# Shaping an antibody against a DksA/TraR zinc finger protein

A phenylalanine set among charged helical residues marks this site on a DksA/TraR C4-type zinc finger domain-containing protein from Rhodospirillaceae. The binder is an antibody Fv, numbered sequentially along each chain. All structures and binding outcomes here are predictions, with no affinity measurements behind them.

Target sequence: MCTEPDYNFFLRLLQEQKVQLQELIDNVRDNARPVELDQTKVGRLSRMDAMQSQAMAKETQRRRKTDITRIDAAIKRIKDADYGFCCVCDELIPKKRLEFDPATTTCVQCAQTHARPN

Starting design: VH: QVQLVQSGAEVKETGESLNISCKVSGNSSSFFRISWVRQMPGNGLEWMGRIYSGIDYINYRPSFQGHVTISADKSTSTAYLQWRSLKASDTAMYYCARTWQDFGGGGGGLIELDIWGQGTMVTVSS VL: EIVMTQSPLTLPVTPGAPASISCRSSQSLLLSEGIHALDWYLQKPGQSPQLLIYLASNRFSGVPDRFSGSGSGTDFTLKISRVEAEDVGVYYCMQSYEGYDFGQGTRLEIK

Co-folded model of the target and the binder:
Amino acid sequence: MCTEPDYNFFLRLLQEQKVQLQELIDNVRDNARPVELDQTKVGRLSRMDAMQSQAMAKETQRRRKTDITRIDAAIKRIKDADYGFCCVCDELIPKKRLEFDPATTTCVQCAQTHARPN
Amino acid sequence: QVQLVQSGAEVKETGESLNISCKVSGNSSSFFRISWVRQMPGNGLEWMGRIYSGIDYINYRPSFQGHVTISADKSTSTAYLQWRSLKASDTAMYYCARTWQDFGGGGGGLIELDIWGQGTMVTVSS
Amino acid sequence: EIVMTQSPLTLPVTPGAPASISCRSSQSLLLSEGIHALDWYLQKPGQSPQLLIYLASNRFSGVPDRFSGSGSGTDFTLKISRVEAEDVGVYYCMQSYEGYDFGQGTRLEIK
Repeated sequence: MCTEPDYNFFLRLLQEQKVQLQELIDNVRDNARPVELDQTKVGRLSRMDAMQSQAMAKETQRRRKTDITRIDAAIKRIKDADYGFCCVCDELIPKKRLEFDPATTTCVQCAQTHARPN
Repeated sequence: QVQLVQSGAEVKETGESLNISCKVSGNSSSFFRISWVRQMPGNGLEWMGRIYSGIDYINYRPSFQGHVTISADKSTSTAYLQWRSLKASDTAMYYCARTWQDFGGGGGGLIELDIWGQGTMVTVSS
Repeated sequence: EIVMTQSPLTLPVTPGAPASISCRSSQSLLLSEGIHALDWYLQKPGQSPQLLIYLASNRFSGVPDRFSGSGSGTDFTLKISRVEAEDVGVYYCMQSYEGYDFGQGTRLEIK
């Protein structure tokens, strides 16, 4: 059976996710559109909703840039043949855990037991 | 706003081929993850398989492997479910549903099957 | 394949009363600290399923706050604090840890 991560799958997945993230970061209009359902209504409450939406959009962009950094680190680990193994116990990290967080370096058990310093 | 629009109901006979579709419309990207889910009459939900369109990667439930083919056309943002030879037991409602990954939205999680198509009823007579 | 077992399978409820639906998996669904690969869906009569709760406890956008999810490991619960007529339908839990498996469904009925 498979005893190694599917490096080709994860490399393609991470590269695609990076492209999508970069597009979202470059699209300044995307960061201001949380909901469009009531755009026909105007007034003081509409302005307050717009200000709150702008603050959330700024935080979303910051997290997107952080995600780019994490993806780049994961791609480097794939190139170094160091991807998909727990950095504490050396066991293979389950595929779904890597799909959930491609940048994770620990299995769930080691993450819960305060893994060794990295 | 993202919507999944499926092709219309089908009435077929045993042994015929069939291709049903699920179009992703709205703010979709070229990379989308679509699952197909079967609901036999009077029964619950059964996942059939999932495609990662941007990387041409497909996961099948083992019981459907070889019986159906899942594919996608990135240029039209459309996923497909195909049979080469229908059986009477293929009579069911078929849904497509997408998986969304939340990049930068406050978590790094996958939101599974968050938007569903309207369903495609397939009736196969012997 | 992970066996998902729901109970009860039929749940008659008086309008305004609370409801609770249990879902048990044959293995742990833990993905990360506090995060489980367990989702809840509602299929109203004649409609497609709709997502209610994702990752065990997160309410999906637009879902009323009377819906809540909890649980860990192999035992999960969906609660409705005050059932309304629009809540009628079949509730499914789904695991997404390894492939997808749905529970059998719980039919909620107004009594």

That phenylalanine, target Phe100, initially lies against VH Leu110 and VL Leu31, Ser32 and Ile35. Nearby, VH Glu112 pairs with target Lys96, while CDR-H2 covers target Phe9.

## 1. VH 55 and 101

The first variant changes VH isoleucine 55 to leucine and glutamine 101 to phenylalanine. The isoleucine contacts target Phe9 and Arg12, and the glutamine hydrogen-bonds to target Gln17. Predicted affinity is lower, so the starting design stays. No reliable complex emerges to explain why.

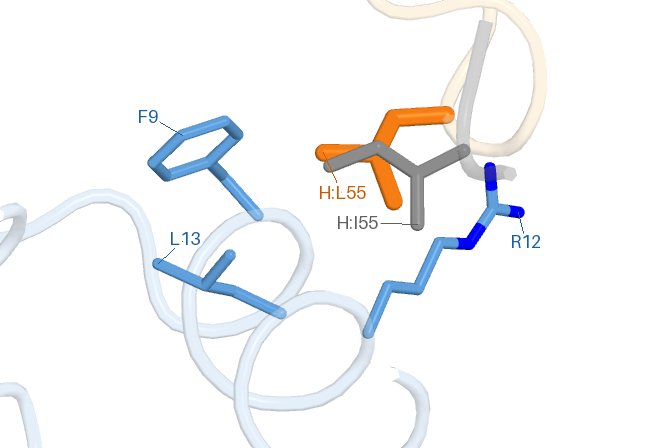
VH isoleucine 55 (gray) to leucine (orange), beside target Phe9, Arg12 and Leu13 (blue). Throughout, dashed lines are the polar contacts of just the one model drawn; the text counts only contacts that most of the models share.

## 2. VH 109 and VL 32

VH glycine 109, without steady contacts, changes to threonine, and VL serine 32, against target Phe100, to aspartate. Predicted affinity is much higher, and both are carried forward. The aspartate forms a salt bridge with target Arg97, while the threonine grazes Phe100. Charge pairing plausibly helps, but the antibody also shifts, and neither substitution is tested alone.

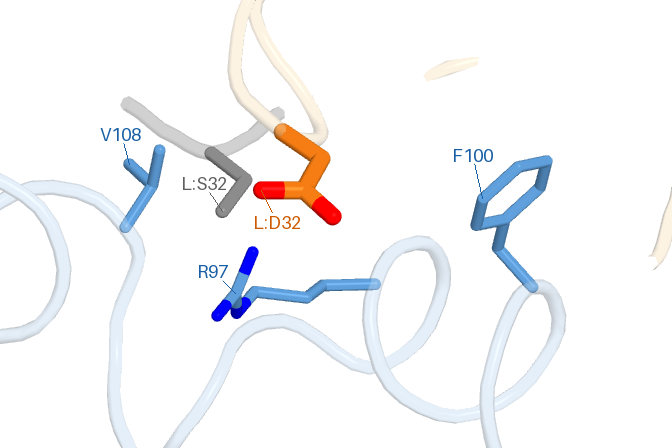
VL serine 32 to aspartate, with target Arg97, Phe100 and Val108.

## 3. VH 31, 101 and 108, VL 33

This variant takes VH phenylalanine 31 to leucine, glutamine 101 to tyrosine and glycine 108 to isoleucine, plus VL glutamate 33 to proline. On the target, the phenylalanine meets Arg12, the glutamine now bonds to the Glu99 backbone and the glycine brushes Phe100; the glutamate has no steady partner.

With higher predicted affinity, this becomes the best design so far. The tyrosine keeps the backbone bond and reaches target Leu13. The leucine meets target Glu16, the isoleucine Gln17 and Leu21, and the proline Ala111 and Gln112. Together they probably bury more nonpolar surface.

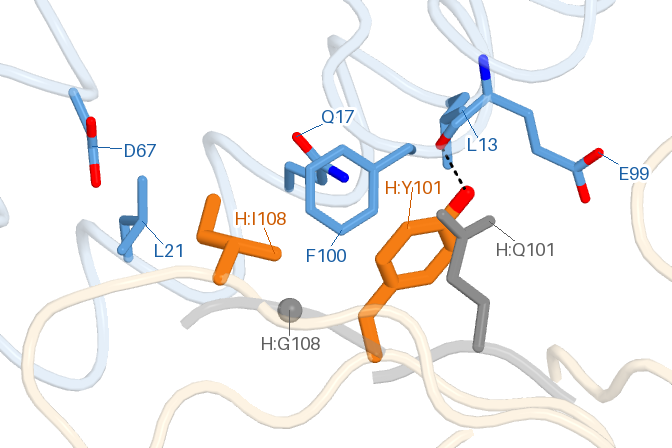
VH glutamine 101 to tyrosine and glycine 108 to isoleucine, with target Leu13, Gln17, Leu21 and Glu99.

## 4. VH 112 and VL 55

VH glutamate 112 changes to threonine and VL leucine 55 to valine. The glutamate pairs with target Lys96, though close to the like-charged Glu99; the leucine skims target Phe100. Predicted affinity is far lower, and both substitutions are dropped. The variant cannot be placed reliably, but losing the salt bridge is a plausible cause.

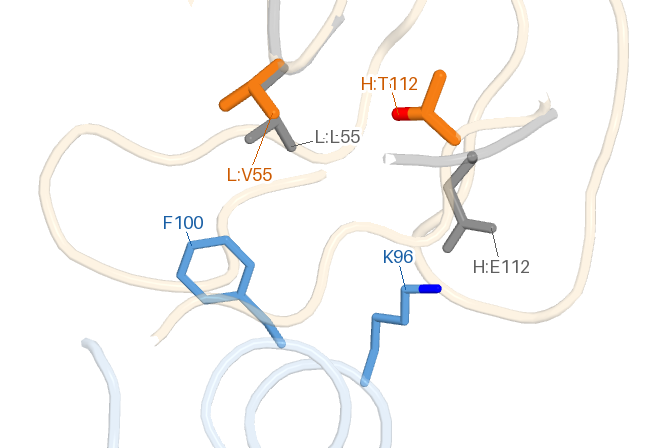
VH glutamate 112 to threonine and VL leucine 55 to valine, overlaid on the earlier pose beside target Lys96 and Phe100.

## 5. VH 101 and 110

VH tyrosine 101, which spans target Leu13 and the Glu99 backbone, changes to isoleucine, and VH leucine 110, against target Glu99 and Phe100, to asparagine. The pair is discarded with much lower predicted affinity. The antibody shifts and both new residues make only glancing contact, suggesting that the lost packing and hydrogen bond matter.

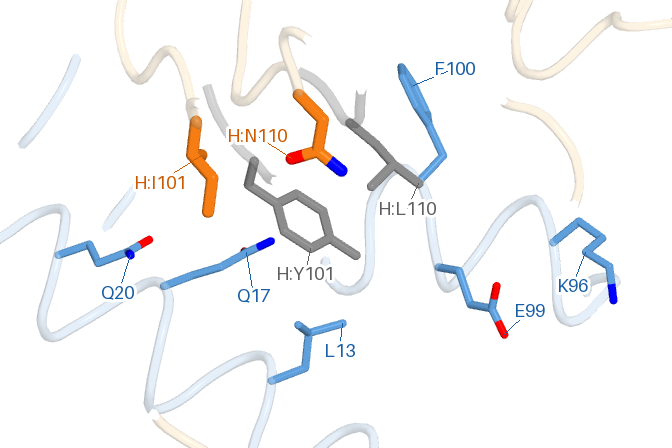
VH tyrosine 101 to isoleucine and leucine 110 to asparagine, with target Leu13, Glu99 and Phe100.

## 6. VH 103 and VL 33

Here VH phenylalanine 103 changes to tyrosine and VL proline 33 back to glutamate. The phenylalanine covers target Gln17, Gln20, Leu21 and Leu24, and the proline Ala111 and Gln112. Predicted affinity is essentially unchanged, and neither is adopted. Tyrosine covers the same patch, while glutamate only brushes target Val108 and Gln112, so the proline seems dispensable.

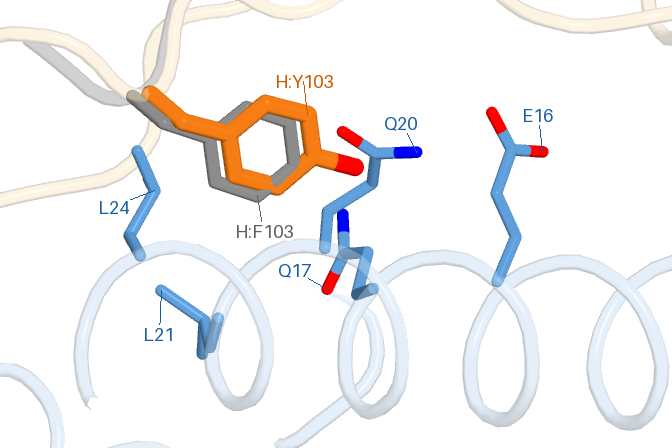
VH phenylalanine 103 to tyrosine, with target Gln17, Gln20, Leu21 and Leu24.

## 7. VH 31 and 101

VH leucine 31, against target Glu16, changes to arginine, and VH tyrosine 101, contacting target Leu13 and Glu99, to asparagine. Predicted affinity is much lower, and the variant is set aside. Arginine forms salt bridges with target Glu16 and Glu23, and asparagine hydrogen-bonds to Gln20. These exposed polar contacts may be poor compensation for losing the tyrosine.

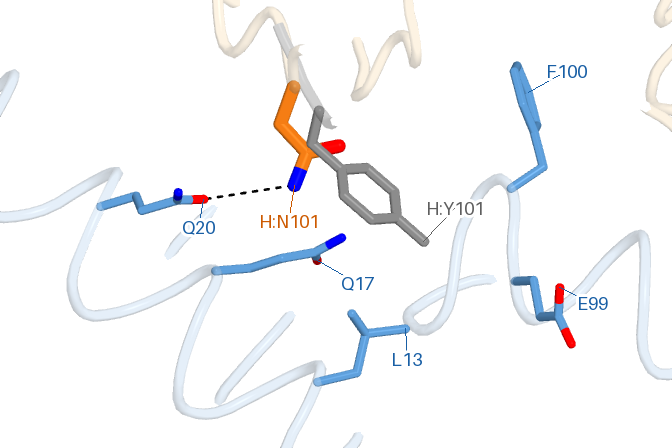
VH tyrosine 101 to asparagine, with target Leu13, Gln20 and Glu99.

## 8. VH 57 and 107, VL 31 and 33

The substitutions are VH tyrosine 57 to aspartate and glycine 107 to proline, with VL leucine 31 to glycine and proline 33 to threonine. On the target, the tyrosine engages Asp6 and Phe9, the glycine grazes Asp67, the leucine contacts Lys96, Arg97 and Phe100, and the proline meets Ala111 and Gln112.

None is kept, as predicted affinity is far lower. In a shifted pose, threonine takes over the Lys96 packing and Arg97 hydrogen bond, but the new glycine and proline lack steady contacts and aspartate scarcely reaches Phe9. Lost packing on both target phenylalanines probably contributes.

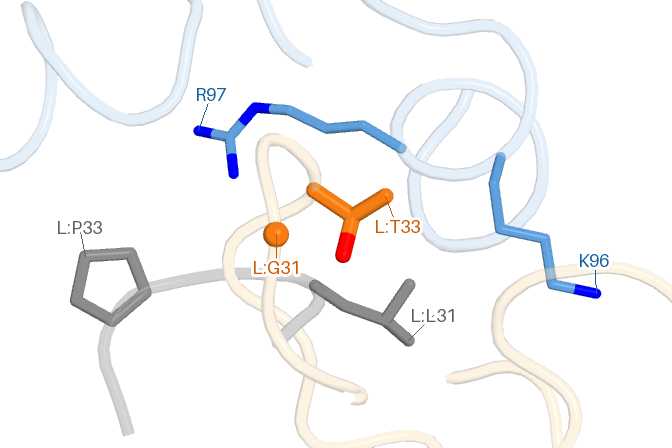
VL proline 33 to threonine and leucine 31 to glycine near target Lys96 and Arg97, with the old binder overlaid on the new pose.

## 9. VH 54, 106 and 110, VL 31

VH glycine 54 changes to proline, glycine 106 to serine and leucine 110 to phenylalanine, alongside VL leucine 31 to isoleucine. The glycines respectively skim target Arg12 and the helix around Arg63; both leucines touch target Phe100. Lower predicted affinity leaves the best design so far in place.

Proline meets target Glu16, serine grazes Arg63, phenylalanine adds Lys96, and isoleucine preserves its predecessor's contacts. Salt bridges rearrange elsewhere, but the contacts give no clear explanation.

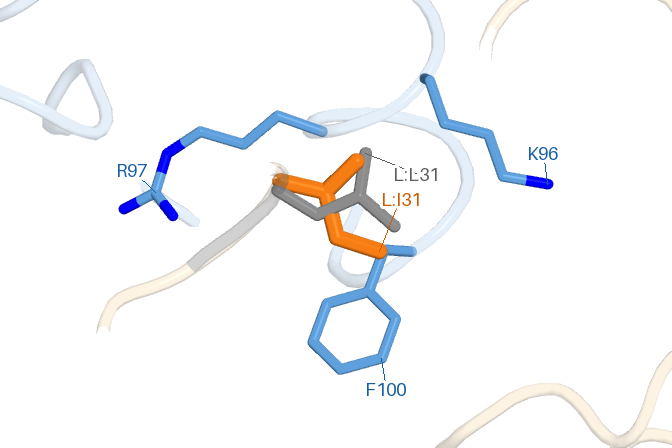
VL leucine 31 to isoleucine, with target Lys96, Arg97 and Phe100.

## 10. VH 57 and 110

VH tyrosine 57, hydrogen-bonded to target Asp6 and resting on Phe9, changes to tryptophan; VH leucine 110, against target Glu99 and Phe100, changes to methionine. The variant has much lower predicted affinity and is dropped. Both residues keep their packing, adding target Lys95 and Lys96 respectively, but the Asp6 bond disappears, as does the salt bridge from VH Arg33 to target Glu16. These losses may explain part of the decline.

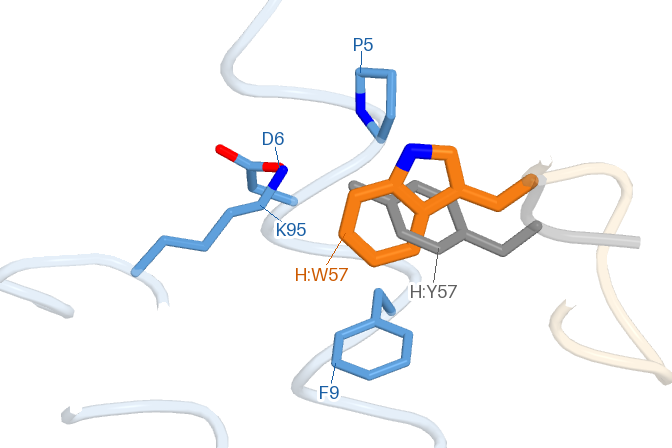
VH tyrosine 57 to tryptophan, with target Pro5, Asp6, Phe9 and Lys95.

## 11. VH 54, 106 and 110, VL 30

This variant combines VH glycine 54 to asparagine, glycine 106 to aspartate and leucine 110 to arginine with VL leucine 30 to tryptophan. The glycines touch the target lightly, the VH leucine meets its Glu99 and Phe100, and the VL leucine its Val108. Predicted affinity is far lower, and nothing is retained. Arginine might be repelled by target Lys96, but without a dependable pose this remains conjecture.

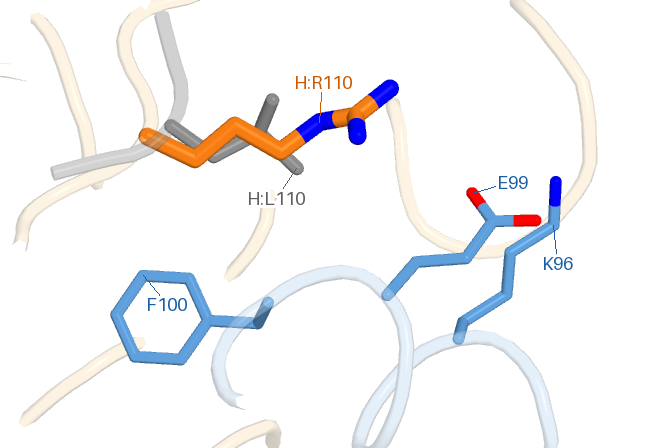
VH leucine 110 to arginine, with target Lys96, Glu99 and Phe100.

## 12. VH 55 and 106

VH isoleucine 55, on target Phe9 and Arg12, changes to leucine, and VH glycine 106, skimming the target's Arg63 helix, to asparagine. Predicted affinity stays about level, and neither is adopted. Leucine keeps the packing, and asparagine hydrogen-bonds to Arg63 without evident benefit. This tolerance hints that phenylalanine at VH 101 was the liability in variant 1, although the background differs.

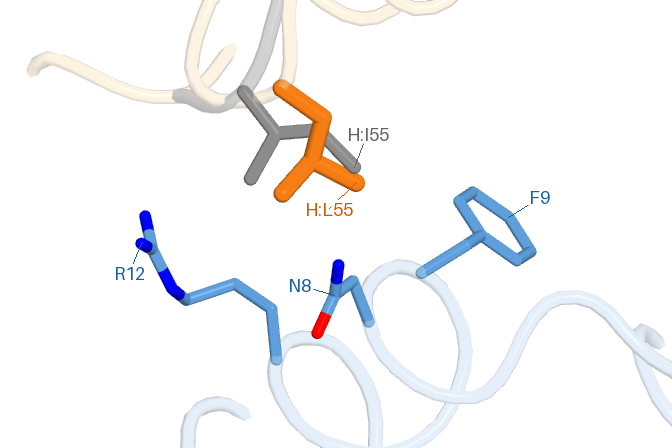
VH isoleucine 55 to leucine, with target Asn8, Phe9 and Arg12.

## 13. VH 55, 101, 103 and 110

In VH, isoleucine 55 changes to leucine, tyrosine 101 to glutamate, and both phenylalanine 103 and leucine 110 to tyrosine. Their target partners include Phe9, Leu13, Leu21 and Phe100, respectively. Much lower predicted affinity rules the set out.

Positions 55 and 103 keep their packing and VH Tyr110 bonds to target Gln17, but glutamate finds no steady partner. Since the substitutions at 55 and 103 were tolerated earlier, suspicion falls on 101 and 110.

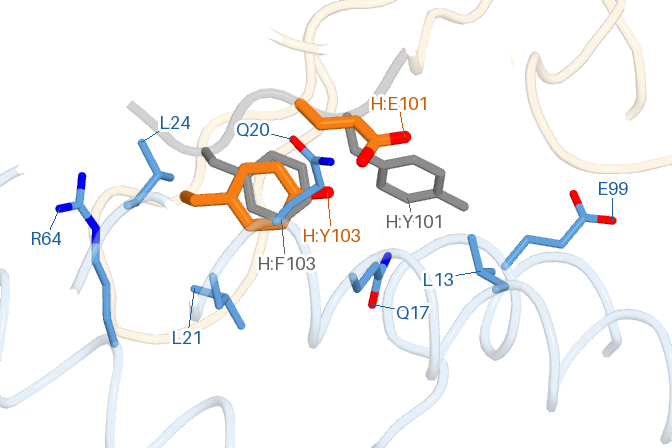
VH phenylalanine 103 to tyrosine and tyrosine 101 to glutamate, with target Leu13, Leu21, Arg64 and Glu99.

## 14. VH 103 and 110

VH phenylalanine 103, on the target's Leu21 patch, changes to tryptophan, and VH leucine 110, on target Glu99 and Phe100, to glutamate. Predicted affinity is much lower, and both are discarded. Tryptophan keeps most of the patch and glutamate pairs with target Lys96, but the antibody shifts and VH Tyr101 loses target Leu13 and Glu99. The salt bridge apparently cannot offset the disrupted packing.

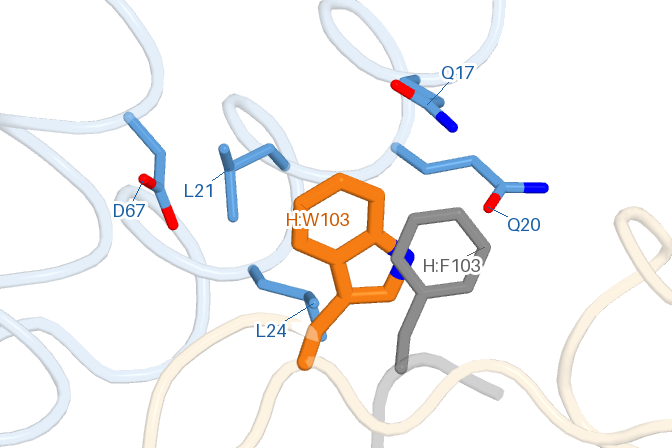
VH phenylalanine 103 to tryptophan, with target Gln17, Gln20, Leu21 and Leu24.

## 15. VH 33 and 54

VH arginine 33, salt-bridged to target Glu16, changes to phenylalanine, and VH glycine 54, grazing target Arg12, to serine. Predicted affinity is higher, and both are kept. Phenylalanine settles against target Phe9, while the new serine and VH Ser30 hydrogen-bond to Glu16. The pair probably adds aromatic packing while keeping that carboxylate satisfied.

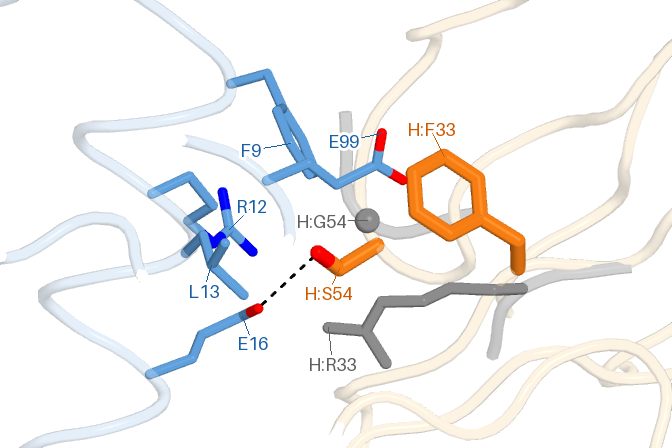
VH arginine 33 to phenylalanine and glycine 54 to serine, with target Phe9, Arg12 and Glu16.

## What the target wants from a binder

The overall best design combines variants 2, 3 and 15, with a confidently modelled interface and much higher predicted affinity than the start.

Final design: VH: QVQLVQSGAEVKETGESLNISCKVSGNSSSLFFISWVRQMPGNGLEWMGRIYSSIDYINYRPSFQGHVTISADKSTSTAYLQWRSLKASDTAMYYCARTWYDFGGGGITLIELDIWGQGTMVTVSS VL: EIVMTQSPLTLPVTPGAPASISCRSSQSLLLDPGIHALDWYLQKPGQSPQLLIYLASNRFSGVPDRFSGSGSGTDFTLKISRVEAEDVGVYYCMQSYEGYDFGQGTRLEIK

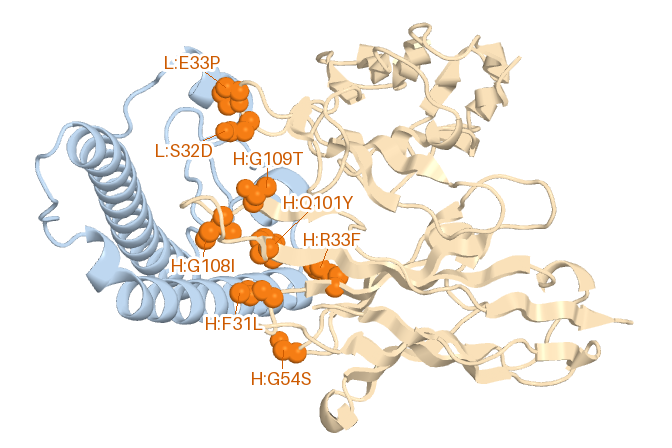
The final complex, with the target pale blue, the binder pale orange and side chains that differ from the start as orange spheres.

The predictions favor aliphatic cover for target Phe100, notably from VH Leu110 and VL Leu31, flanked by acidic VH Glu112 and VL Asp32 facing target Lys96 and Arg97. Around target Phe9 they favor aromatics at VH 33, 52 and 57, with isoleucine or leucine at VH 55. Hydroxyl groups at VH 30, 52 and 54 suit target Glu16. VH Tyr101 links target Leu13 and the Glu99 backbone, while phenylalanine or tyrosine at VH 103 joins VH Ile108 over target Leu21.

The predictions disfavor trading this packing for extra polar contacts. Every variant replacing VH Tyr57, Tyr101, Leu110 or Glu112 has lower predicted affinity, although each also carries other substitutions, so their individual contributions remain inferred.